# Exploring a minibinder interface with a DUF192 protein

The target is a DUF192 domain-containing protein from Paracoccaceae.

Target sequence: MNRYSAILAAFVCFMGSISAADCNEGHVHLSGPWGSAKFQVEVMDDEAERARGMMNRPQLAKFSAMLFVYERERILSFWMKNTLIGLDILFFDSAGRLVNIRADALPGDETPLRSTGPAQYVLEINAGLSSALKMGPDTVLSHSRLAVDEKTPGCV

Starting minibinder sequence: QNYSKELIKLGQEAGDIPIVINNNPETLKFLASMPDPSGKPIYIFTTDKIPEELKEKLIKAGYKVVDGLSLEEISEYIEKNLR

Co-folded model of the target and the binder:
């Protein structure tokens, strides 16, 4: 009595190379009717990192950016305290839709720069780029930290 | 929008390399004038041919310029050359 036959099935799982697309946290994509631009990015997602931000950095590479990540949407307030270079500050909602741009923020200016509506992500780029690229209200941010639906493949 | 989805996909295909897809001549002139302290390659793709003088300015500014390609041809270029 005991008629158990153990069938050992060996699963061979090949972890092959996946797609040419890069889905790591090191990149953001901005796109809209104006075209697209990919930035190398540094992610700030805790209180200390977000408070420090670009402070005391003497330069930012042309297509490098800093991405600030919050746990939920809210009215966000930014400033240029201890910031040595001009920045464009882009506010995005939880879906990665542009809320507003505070363009040409001045080095060292402690005047609060607020989102005009609830935002969950903030992108800081070199001053003048948002205007030069003609970024308008239909601009969309894509990054691995955003929820990905079936229409934005490759960055889950 | 399908257009935004296509543009995002092309950027993802380029891996770690920064790319810009834009046809606007005033945008491109501004990019040529920006300093880039990193010296890292940045690719500019256009779907329209651009004037040779503008292309030379962009190359002098450190960009890699590939002009006059459809989105499908840009995808093929990335796969063959940037992979």
């Amino acid at each position: 009595m005991n008629r158990y036959s153990a069938i050992l099935a060996a699963f061979v799982c090949f972890m092959g190379s996946i797609s040419a697309a890069d889905c790591n946290e090191g990149h953001v994509h901005l796109s809209g009717p104006w075209g697209s631009a990919k930035f190398q990015v540094e992610v700030m997602d805790d209180e200390a990192e977000r408070a420090r931000g670009m402070m005391n950095r003497p330069q930012l590479a042309k297509f490098s950016a800093m991405l600030f990540v919050y746990e939920r949407e809210r009215i966000l307030s930014f400033w240029m305290k201890n910031t040595l270079i001009g920045l464009d500050i882009l506010f995005f909602d939880s879906a990665g839709r542009l809320v507003n741009i505070r363009a040409d923020a001045l080095p060292g200016d402690e005047t609060p720069l607020r989102s005009t509506g609830p935002a969950q992500y903030v992108l800081e780029i070199n001053a003048g780029l948002s205007s030069a690229l003609k970024m308008g209200p239909d601009t969309v941010l894509s990054h691995s930290r955003l929820a990905v639906d079936e229409k934005t493949p490759g960055c889950v | 929008q399908n257009y935004s989805k296509e543009l995002i996909k092309l950027g993802q295909e380029a891996g770690d390399i920064p790319i810009v897809i834009n046809n606007n001549p005033e945008t491109l002139k501004f990019l040529a004038s920006m300093p880039d302290p990193s010296g890292k390659p940045i690719y500019i793709f256009t779907t329209d041919k651009i004037p040779e003088e503008l292309k030379e300015k962009l190359i002098k500014a450190g960009y890699k310029v590939v002009d006059g390609l459809s989105l499908e041809e840009i995808s093929e270029y990335i796969e063959k050359n940037l992979r």

Nothing here has been measured in a laboratory: all structures and effects on binding are computed predictions.

## Helix 2 and the loops beside target Lys62

Trial 1. With the starting design as the template, what happens on changing Thr27 to Phe in the binder's helix 2?

Prediction: The substitution is predicted to be deleterious, and Thr27 stays. Threonine hydrogen-bonds to the backbone of target Ala132 and rests against target Ala132 and Leu133. Phenylalanine has no hydroxyl and may be too bulky here, but the variant cannot be placed reliably, so its contacts are unknown.

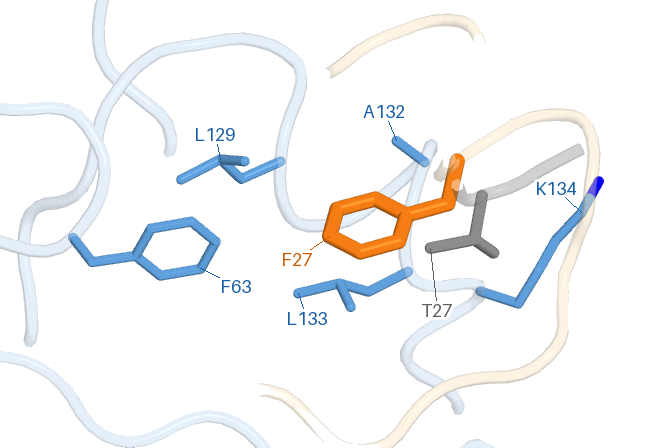
Thr27 to Phe near target Ala132, Leu133 and Lys134, with the old side chain in gray, the new one in orange and target residues in blue. Here and below, any dashes link polar atoms that lie close in one sampled model; the text goes by what most predictions agree on, which may be fewer bonds.

Trial 2. How does Tyr63 to Phe, in a binder loop, affect binding?

Prediction: Predicted affinity is about the same, so the template is unchanged. Binder Tyr63 touches target Lys62 and hydrogen-bonds to it. Without the hydroxyl, the ring loses that bond but lies against both Lys62 and Phe63 of the target, perhaps an even trade.

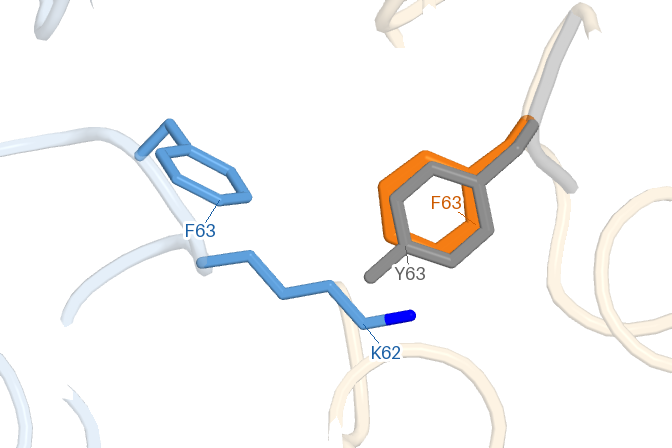
Binder Tyr63 to Phe, beside target Lys62 and Phe63.

Trial 3. What follows from Pro35 to Asp, in the binder loop after helix 2?

Prediction: This substitution is predicted to be neutral and is not kept. Both residues only graze target Lys62. Aspartate could in principle pair with the lysine's positive charge, but no salt bridge appears.

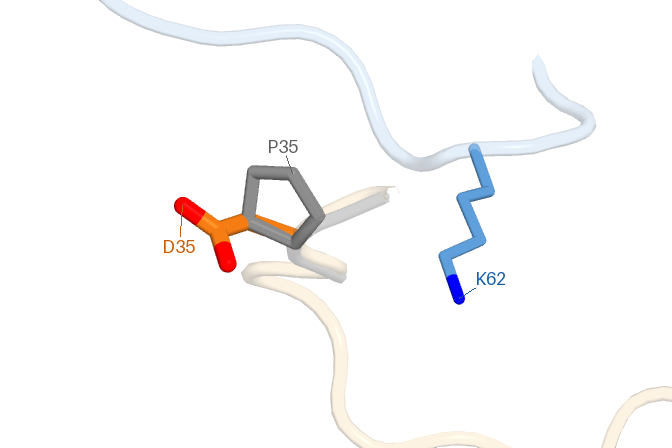
Pro35 to Asp, with target Lys62.

Trial 4. What about Asp36 to Ser, the next position in that loop?

Prediction: Predicted binding hardly changes, and Asp36 remains. Aspartate leans on target Lys62 and hydrogen-bonds to its backbone, whereas serine scarcely reaches it. The backbone of binder Leu31 also loses its bond to Lys62, suggesting that neither bond contributes much.

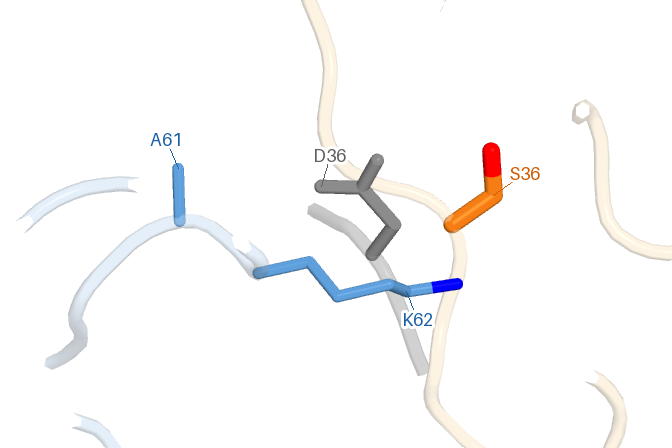
Asp36 to Ser, with target Ala61 and Lys62.

## Helix 1 and the loop that follows it

Trial 5. What is the effect of Ile8 to Leu in the binder's helix 1?

Prediction: The effect is predicted to be neutral, and the template keeps Ile8. Both side chains sit against target His29 and Ser142, and leucine also reaches target Pro153. The two hydrophobic isomers seem to fill this spot equally well.

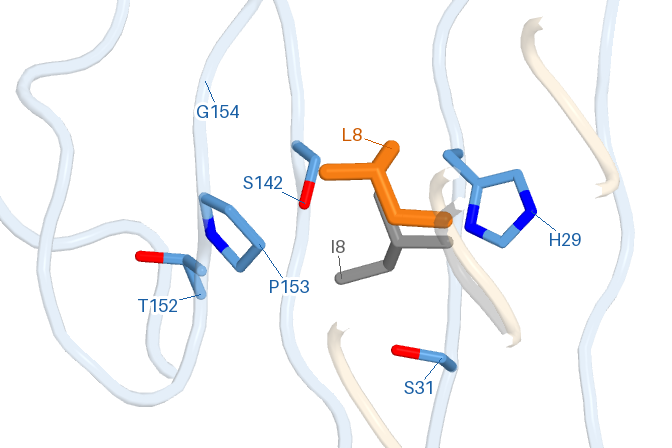
Ile8 to Leu, near target His29, Ser142 and Pro153.

Trial 6. How does the binder respond to Tyr3 to Phe, near the start of that helix?

Prediction: Predicted affinity is essentially unchanged, so Tyr3 stays. Either ring only brushes target Gly32, and the hydroxyl has no evident role at the interface.

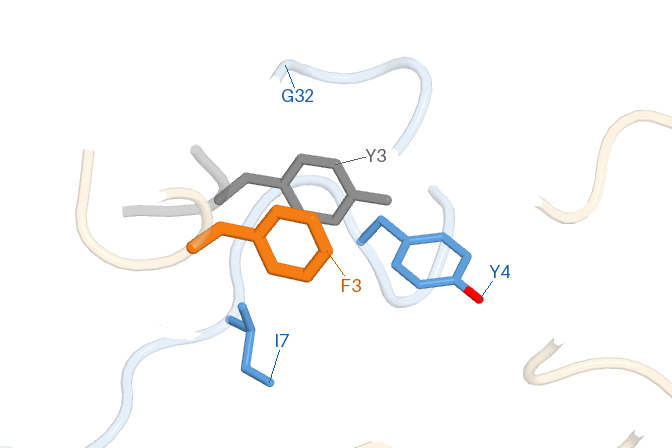
Tyr3 to Phe, with target Tyr4, Ile7 and Gly32.

Trial 7. What does Gln12 to Glu do, farther along binder helix 1?

Prediction: Predicted binding is stronger, and this variant becomes the template. Gln12 makes a backbone hydrogen bond to target His29. Glu12 hydrogen-bonds to both His27 and His29 of the target and lies against His27. The binder shifts, adding a bond from its Gly15 backbone to target His27, while its Asp16 meets target Gly26 and its Pro18 meets target Phe63. A carboxylate can accept hydrogen bonds through both oxygens, which plausibly suits two neighboring histidines.

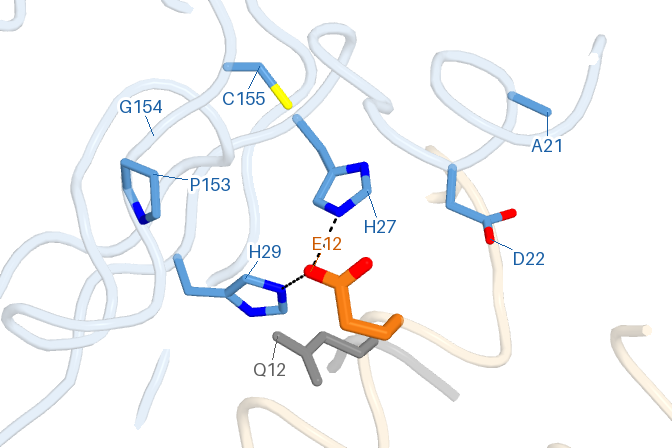
Gln12 to Glu, with target residues including His27 and His29.

Trial 8. What comes of Asp16 to Tyr, in the binder loop after helix 1?

Prediction: This substitution is predicted to diminish binding and is dropped. In the template, Asp16 hydrogen-bonds to target Asn24 and His27 and touches target Gly26. Tyrosine merely skims target Lys38. The binder moves, and although its Pro18 gains a backbone pairing with Lys38, its Glu12 and Gly15 lose bonds to target His29 and His27, respectively. A short acidic side chain probably fits this polar network better than a large ring.

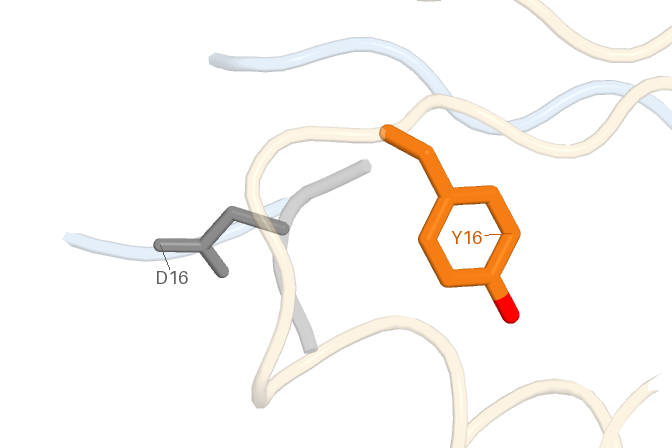
Asp16 to Tyr, with the old binder laid onto the new pose.

## Across the helices and strands

Trial 9. What happens when the binder takes Ser4 to Asn in helix 1, Phe30 to Lys in helix 2 and Ile42 to Val in strand 2?

Prediction: Together they are predicted to boost binding, and all three enter the template. Asn4 settles against target Ser31, which serine only grazes. Lys30 keeps phenylalanine's contact with target Ala132 but not Gly128, and the smaller Val42 keeps target Phe63 but not Lys62. Elsewhere, binder Asn24, Ser38 and Tyr63 gain contacts with target Lys134, Ala61 and Phe63, respectively. The benefit may come from these scattered adjustments, and no single substitution can be credited.

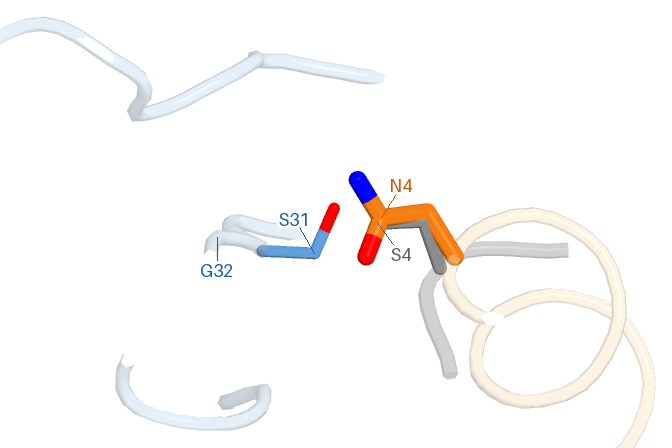
Ser4 to Asn, with target Ser31 and Gly32.

Trial 10. How does Ile17 to Leu fare, in the binder loop before strand 1?

Prediction: Predicted binding is much the same, and Ile17 is retained. Either residue hydrogen-bonds to target Lys38 through its backbone, which may explain why the swap matters little. Elsewhere, gains such as a bond from binder Glu12 to the target Asn24 backbone come with losses such as the contact of binder Pro18 with target Gln40.

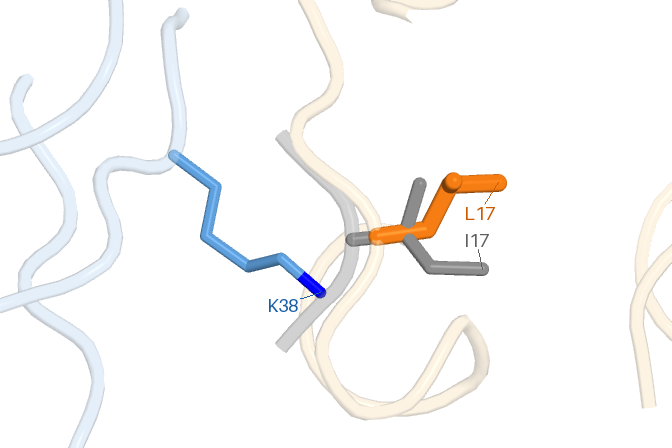
Ile17 to Leu, with target Lys38.

Trial 11. What results from combining Gly15 to Glu in that binder loop, Val20 to Gln in strand 1 and Glu26 to Tyr in helix 2?

Prediction: Predicted affinity is far lower, and the template stands. In it, the Gly15 backbone bonds to target His27 and Lys38, Val20 rests on target Phe63, and Glu26 forms a salt bridge with target Lys134. The substitutions could crowd the loop, put a polar group on a hydrophobic patch and remove a charge pair. With no trustworthy structure for the variant, these remain possibilities, and their shares cannot be separated.

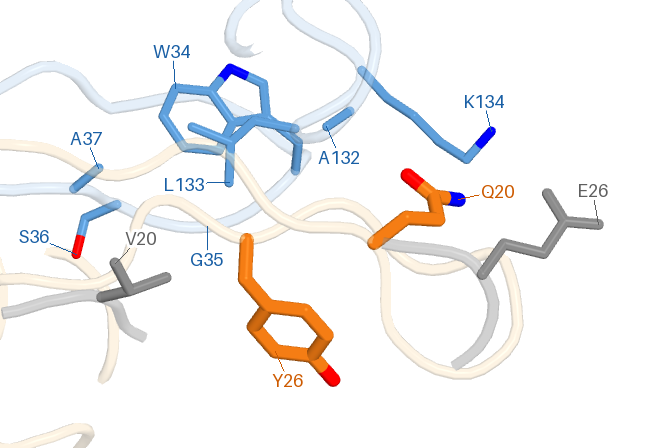
Val20 to Gln and Glu26 to Tyr, with the variant laid onto the earlier design's pose near target Ser36, Ala37 and Lys134.

Trial 12. What is the joint effect of Ile19 to Gln and Asn22 to Val in binder strand 1, with Thr27 to Trp in helix 2?

Prediction: The set is predicted to be strongly deleterious and is discarded. Gln19 preserves the backbone pairing with target Lys38 but loses isoleucine's packing against it. Val22, lacking an amide side chain, gives up the hydrogen bond to the target Trp34 backbone. Trp27 leaves target Ala132 and Leu133 for Pro33, Trp34 and Lys134, and binder Glu26 loses its salt bridge. Any of these changes could contribute.

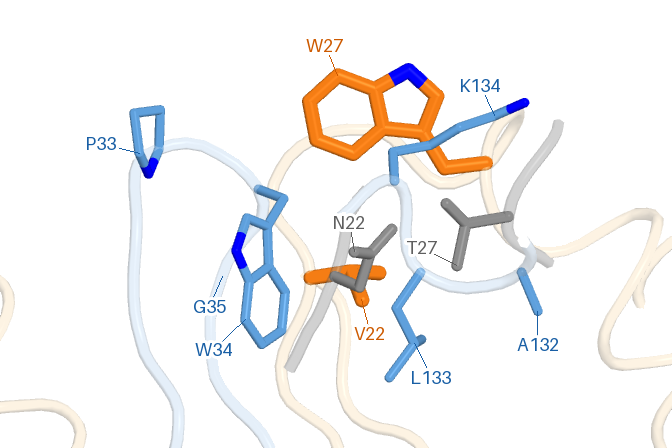
Thr27 to Trp and Asn22 to Val near target Trp34, Leu133 and Lys134, with the old binder laid onto the new pose.

Trial 13. Back in binder helix 1, what does Glu12 to His do?

Prediction: Predicted binding is weaker, so Glu12 stays. Glutamate bonds to target His27 and His29, while histidine makes only a glancing contact with target Cys23. Binder Asp16 also parts from target Gly26. Being polar is apparently not enough here, and glutamate's charge or shape seems to matter.

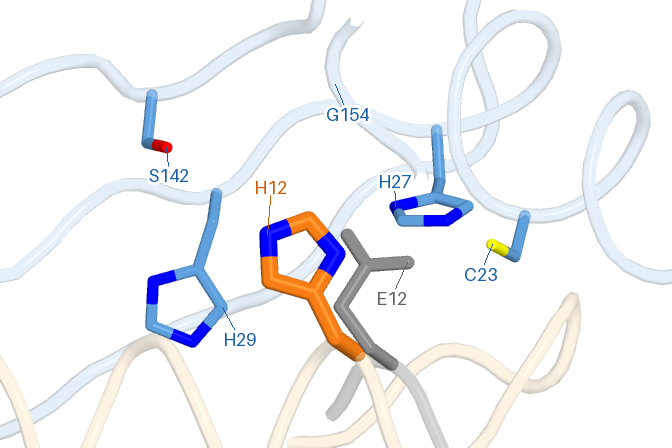
Glu12 to His, near target Cys23, His27 and His29.

Trial 14. And Thr27 to Ser, in binder helix 2?

Prediction: The substitution is predicted to be beneficial and joins the template. Serine keeps the hydrogen bond to the target Ala132 backbone while shedding threonine's packing against Ala132 and Leu133. Farther away, binder Glu12 gains a contact with target Cys23 and a bond to the target Asn24 backbone. Binder Asn4 moves from target Ser31 to Pro153, and loop contacts with target Gly26 and Gln40 lapse. Removing a methyl group may let the binder settle more comfortably, consistent with the results for bulky rings here.

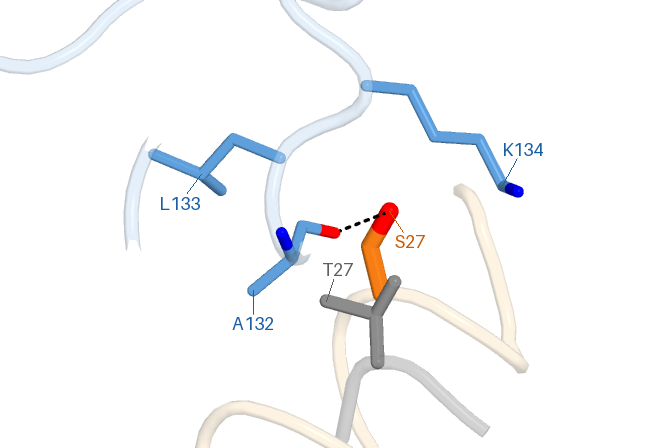
Thr27 to Ser, with target Ala132, Leu133 and Lys134.

## Strand 1 and its surroundings

Trial 15. What happens with Asn22 to Lys in binder strand 1, alongside Pro18 to Asp and Pro35 to Leu in the loops?

Prediction: Predicted binding is much weaker, and none is kept. Asp18 still touches target Phe63, and Leu35, like proline, hardly meets target Lys62. Lys22 retains a bond to the target Trp34 backbone, adds one to the Leu133 backbone and lies against both residues. However, binder Glu12 and Asp16 lose their bonds to target His27. That disruption may outweigh the new contacts, though this trial cannot show which substitution causes it.

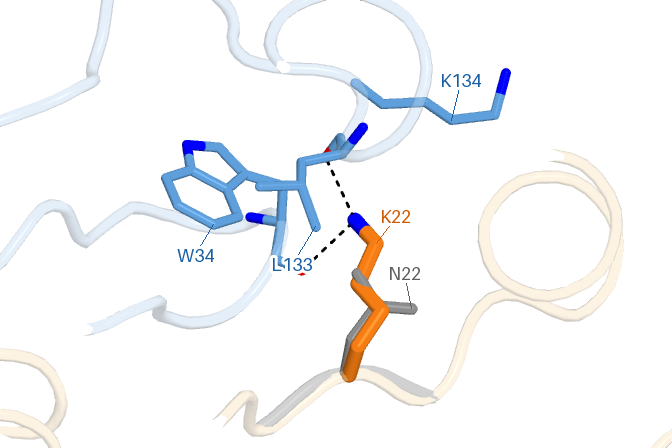
Asn22 to Lys, with target Trp34, Leu133 and Lys134.

Trial 16. How does the binder fare with Glu12 to Phe in helix 1, Val20 to Ile in strand 1 and Leu71 to Ser in helix 4?

Prediction: Predicted affinity is lower, leaving the template as it is. Phe12 has no lasting target contact, forfeiting glutamate's bonds to target Asn24, His27 and His29. Binder Ile8 also loses touch with His29, and binder Gly15 loses its bond to His27. Ile20 rests on target Phe63 as valine does, and binder position 71 makes no consistent contact either way. Losing glutamate is the likeliest cause, although it is not isolated here.

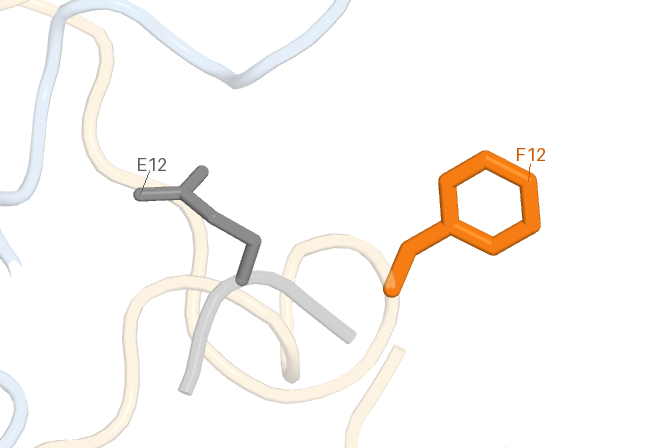
Glu12 to Phe, with the old binder laid onto the new pose.

Trial 17. What does Asn22 to Lys in binder strand 1 do on its own?

Prediction: It is predicted to diminish binding sharply, so Asn22 remains. Asparagine hydrogen-bonds to the target Trp34 backbone, whereas lysine here only brushes target Pro33 and Trp34. Binder Glu12 also loses its links to target Cys23 and Asn24. Since lysine keeps the Trp34 bond in trial 15, which also fares badly, that bond may not be the whole explanation. In both trials Glu12 loses contacts, so a long, charged side chain at position 22 may disturb the wider fit.

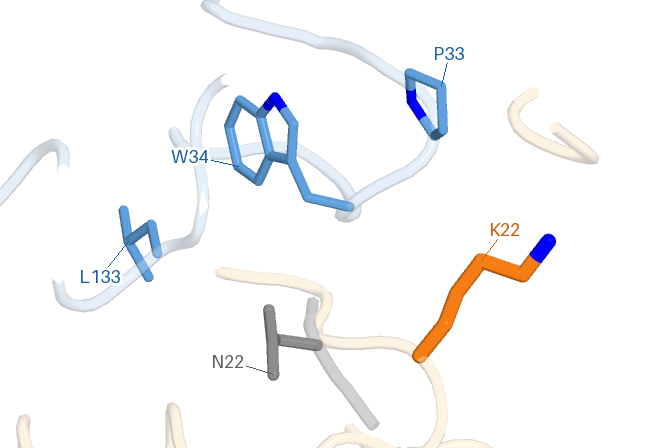
Asn22 to Lys, with target Pro33, Trp34 and Leu133.

Trial 18. What follows from Asp16 to Ile in the binder loop, with Val20 to Asn and Ile21 to Val in strand 1?

Prediction: Predicted affinity is much lower, and the set is not adopted. Ile16 trades aspartate's bond to target His27 and contact with Gln40 for a backbone bond to target Lys38. Asn20 leaves target Phe63 and takes over the backbone pairing with target Ser36 from position 21, where valine only skims target Trp34 and Leu133. The binder shifts, and helix 1 loses contacts with target Ser36, Ser142 and Pro153. The strand appears to slip out of register, but no one substitution can be blamed.

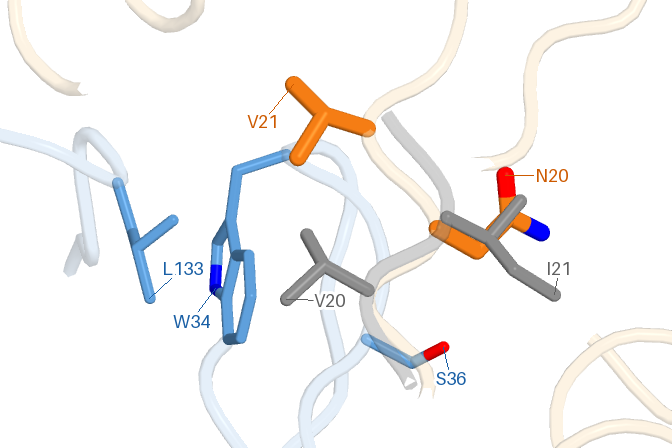
Val20 to Asn and Ile21 to Val near target Trp34, Ser36 and Leu133, with the old binder laid onto the new pose.

## The interface as a whole

The best design is the template from trial 14, whose predicted binding is far stronger than the starting design's and whose interface is modelled with confidence. It carries Ser4 to Asn, Gln12 to Glu, Thr27 to Ser, Phe30 to Lys and Ile42 to Val.

Final minibinder sequence: QNYNKELIKLGEEAGDIPIVINNNPESLKKLASMPDPSGKPVYIFTTDKIPEELKEKLIKAGYKVVDGLSLEEISEYIEKNLR

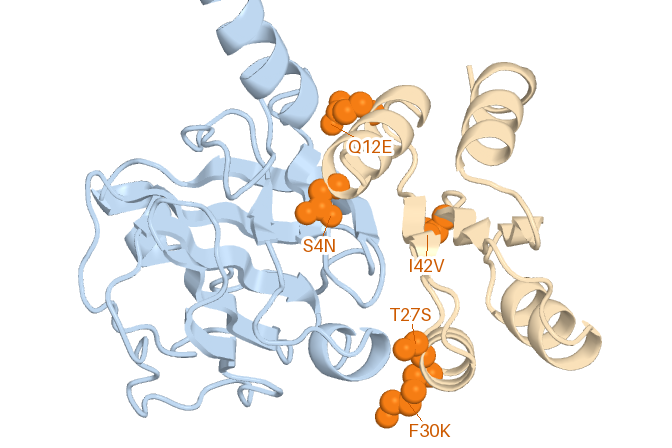
The final complex, with the target in pale blue, the binder in pale orange and side chains that differ from the start as orange spheres.

The predictions favor a binder whose strand 1 pairs backbone to backbone with the target, Ile19 with target Lys38 and Ile21 with target Ser36. Binder Asn22 ties the end of that strand to target Trp34, while the nonpolar Pro18, Val20 and Val42 cover target Phe63.

On one side, they favor acidic binder residues, Glu12 and Asp16, in the polar network around target His27 and His29. On the other, they favor a small hydroxyl-bearing residue at binder position 27, with serine the best tried, bonded to the target Ala132 backbone. Binder Asn4, Lys30 and Val42 are supported only as a group, and the case for keeping Gly15, Val20 and the Glu26 salt bridge also rests on combined trials.

Conservative swaps at binder positions 3, 8, 17 and 63, and the single substitutions at 35 and 36, make little predicted difference. The predictions argue against aromatic rings at binder positions 12, 16 and 27, lysine at 22, and combinations that disturb the strand pairing or the bonds to the target's histidines.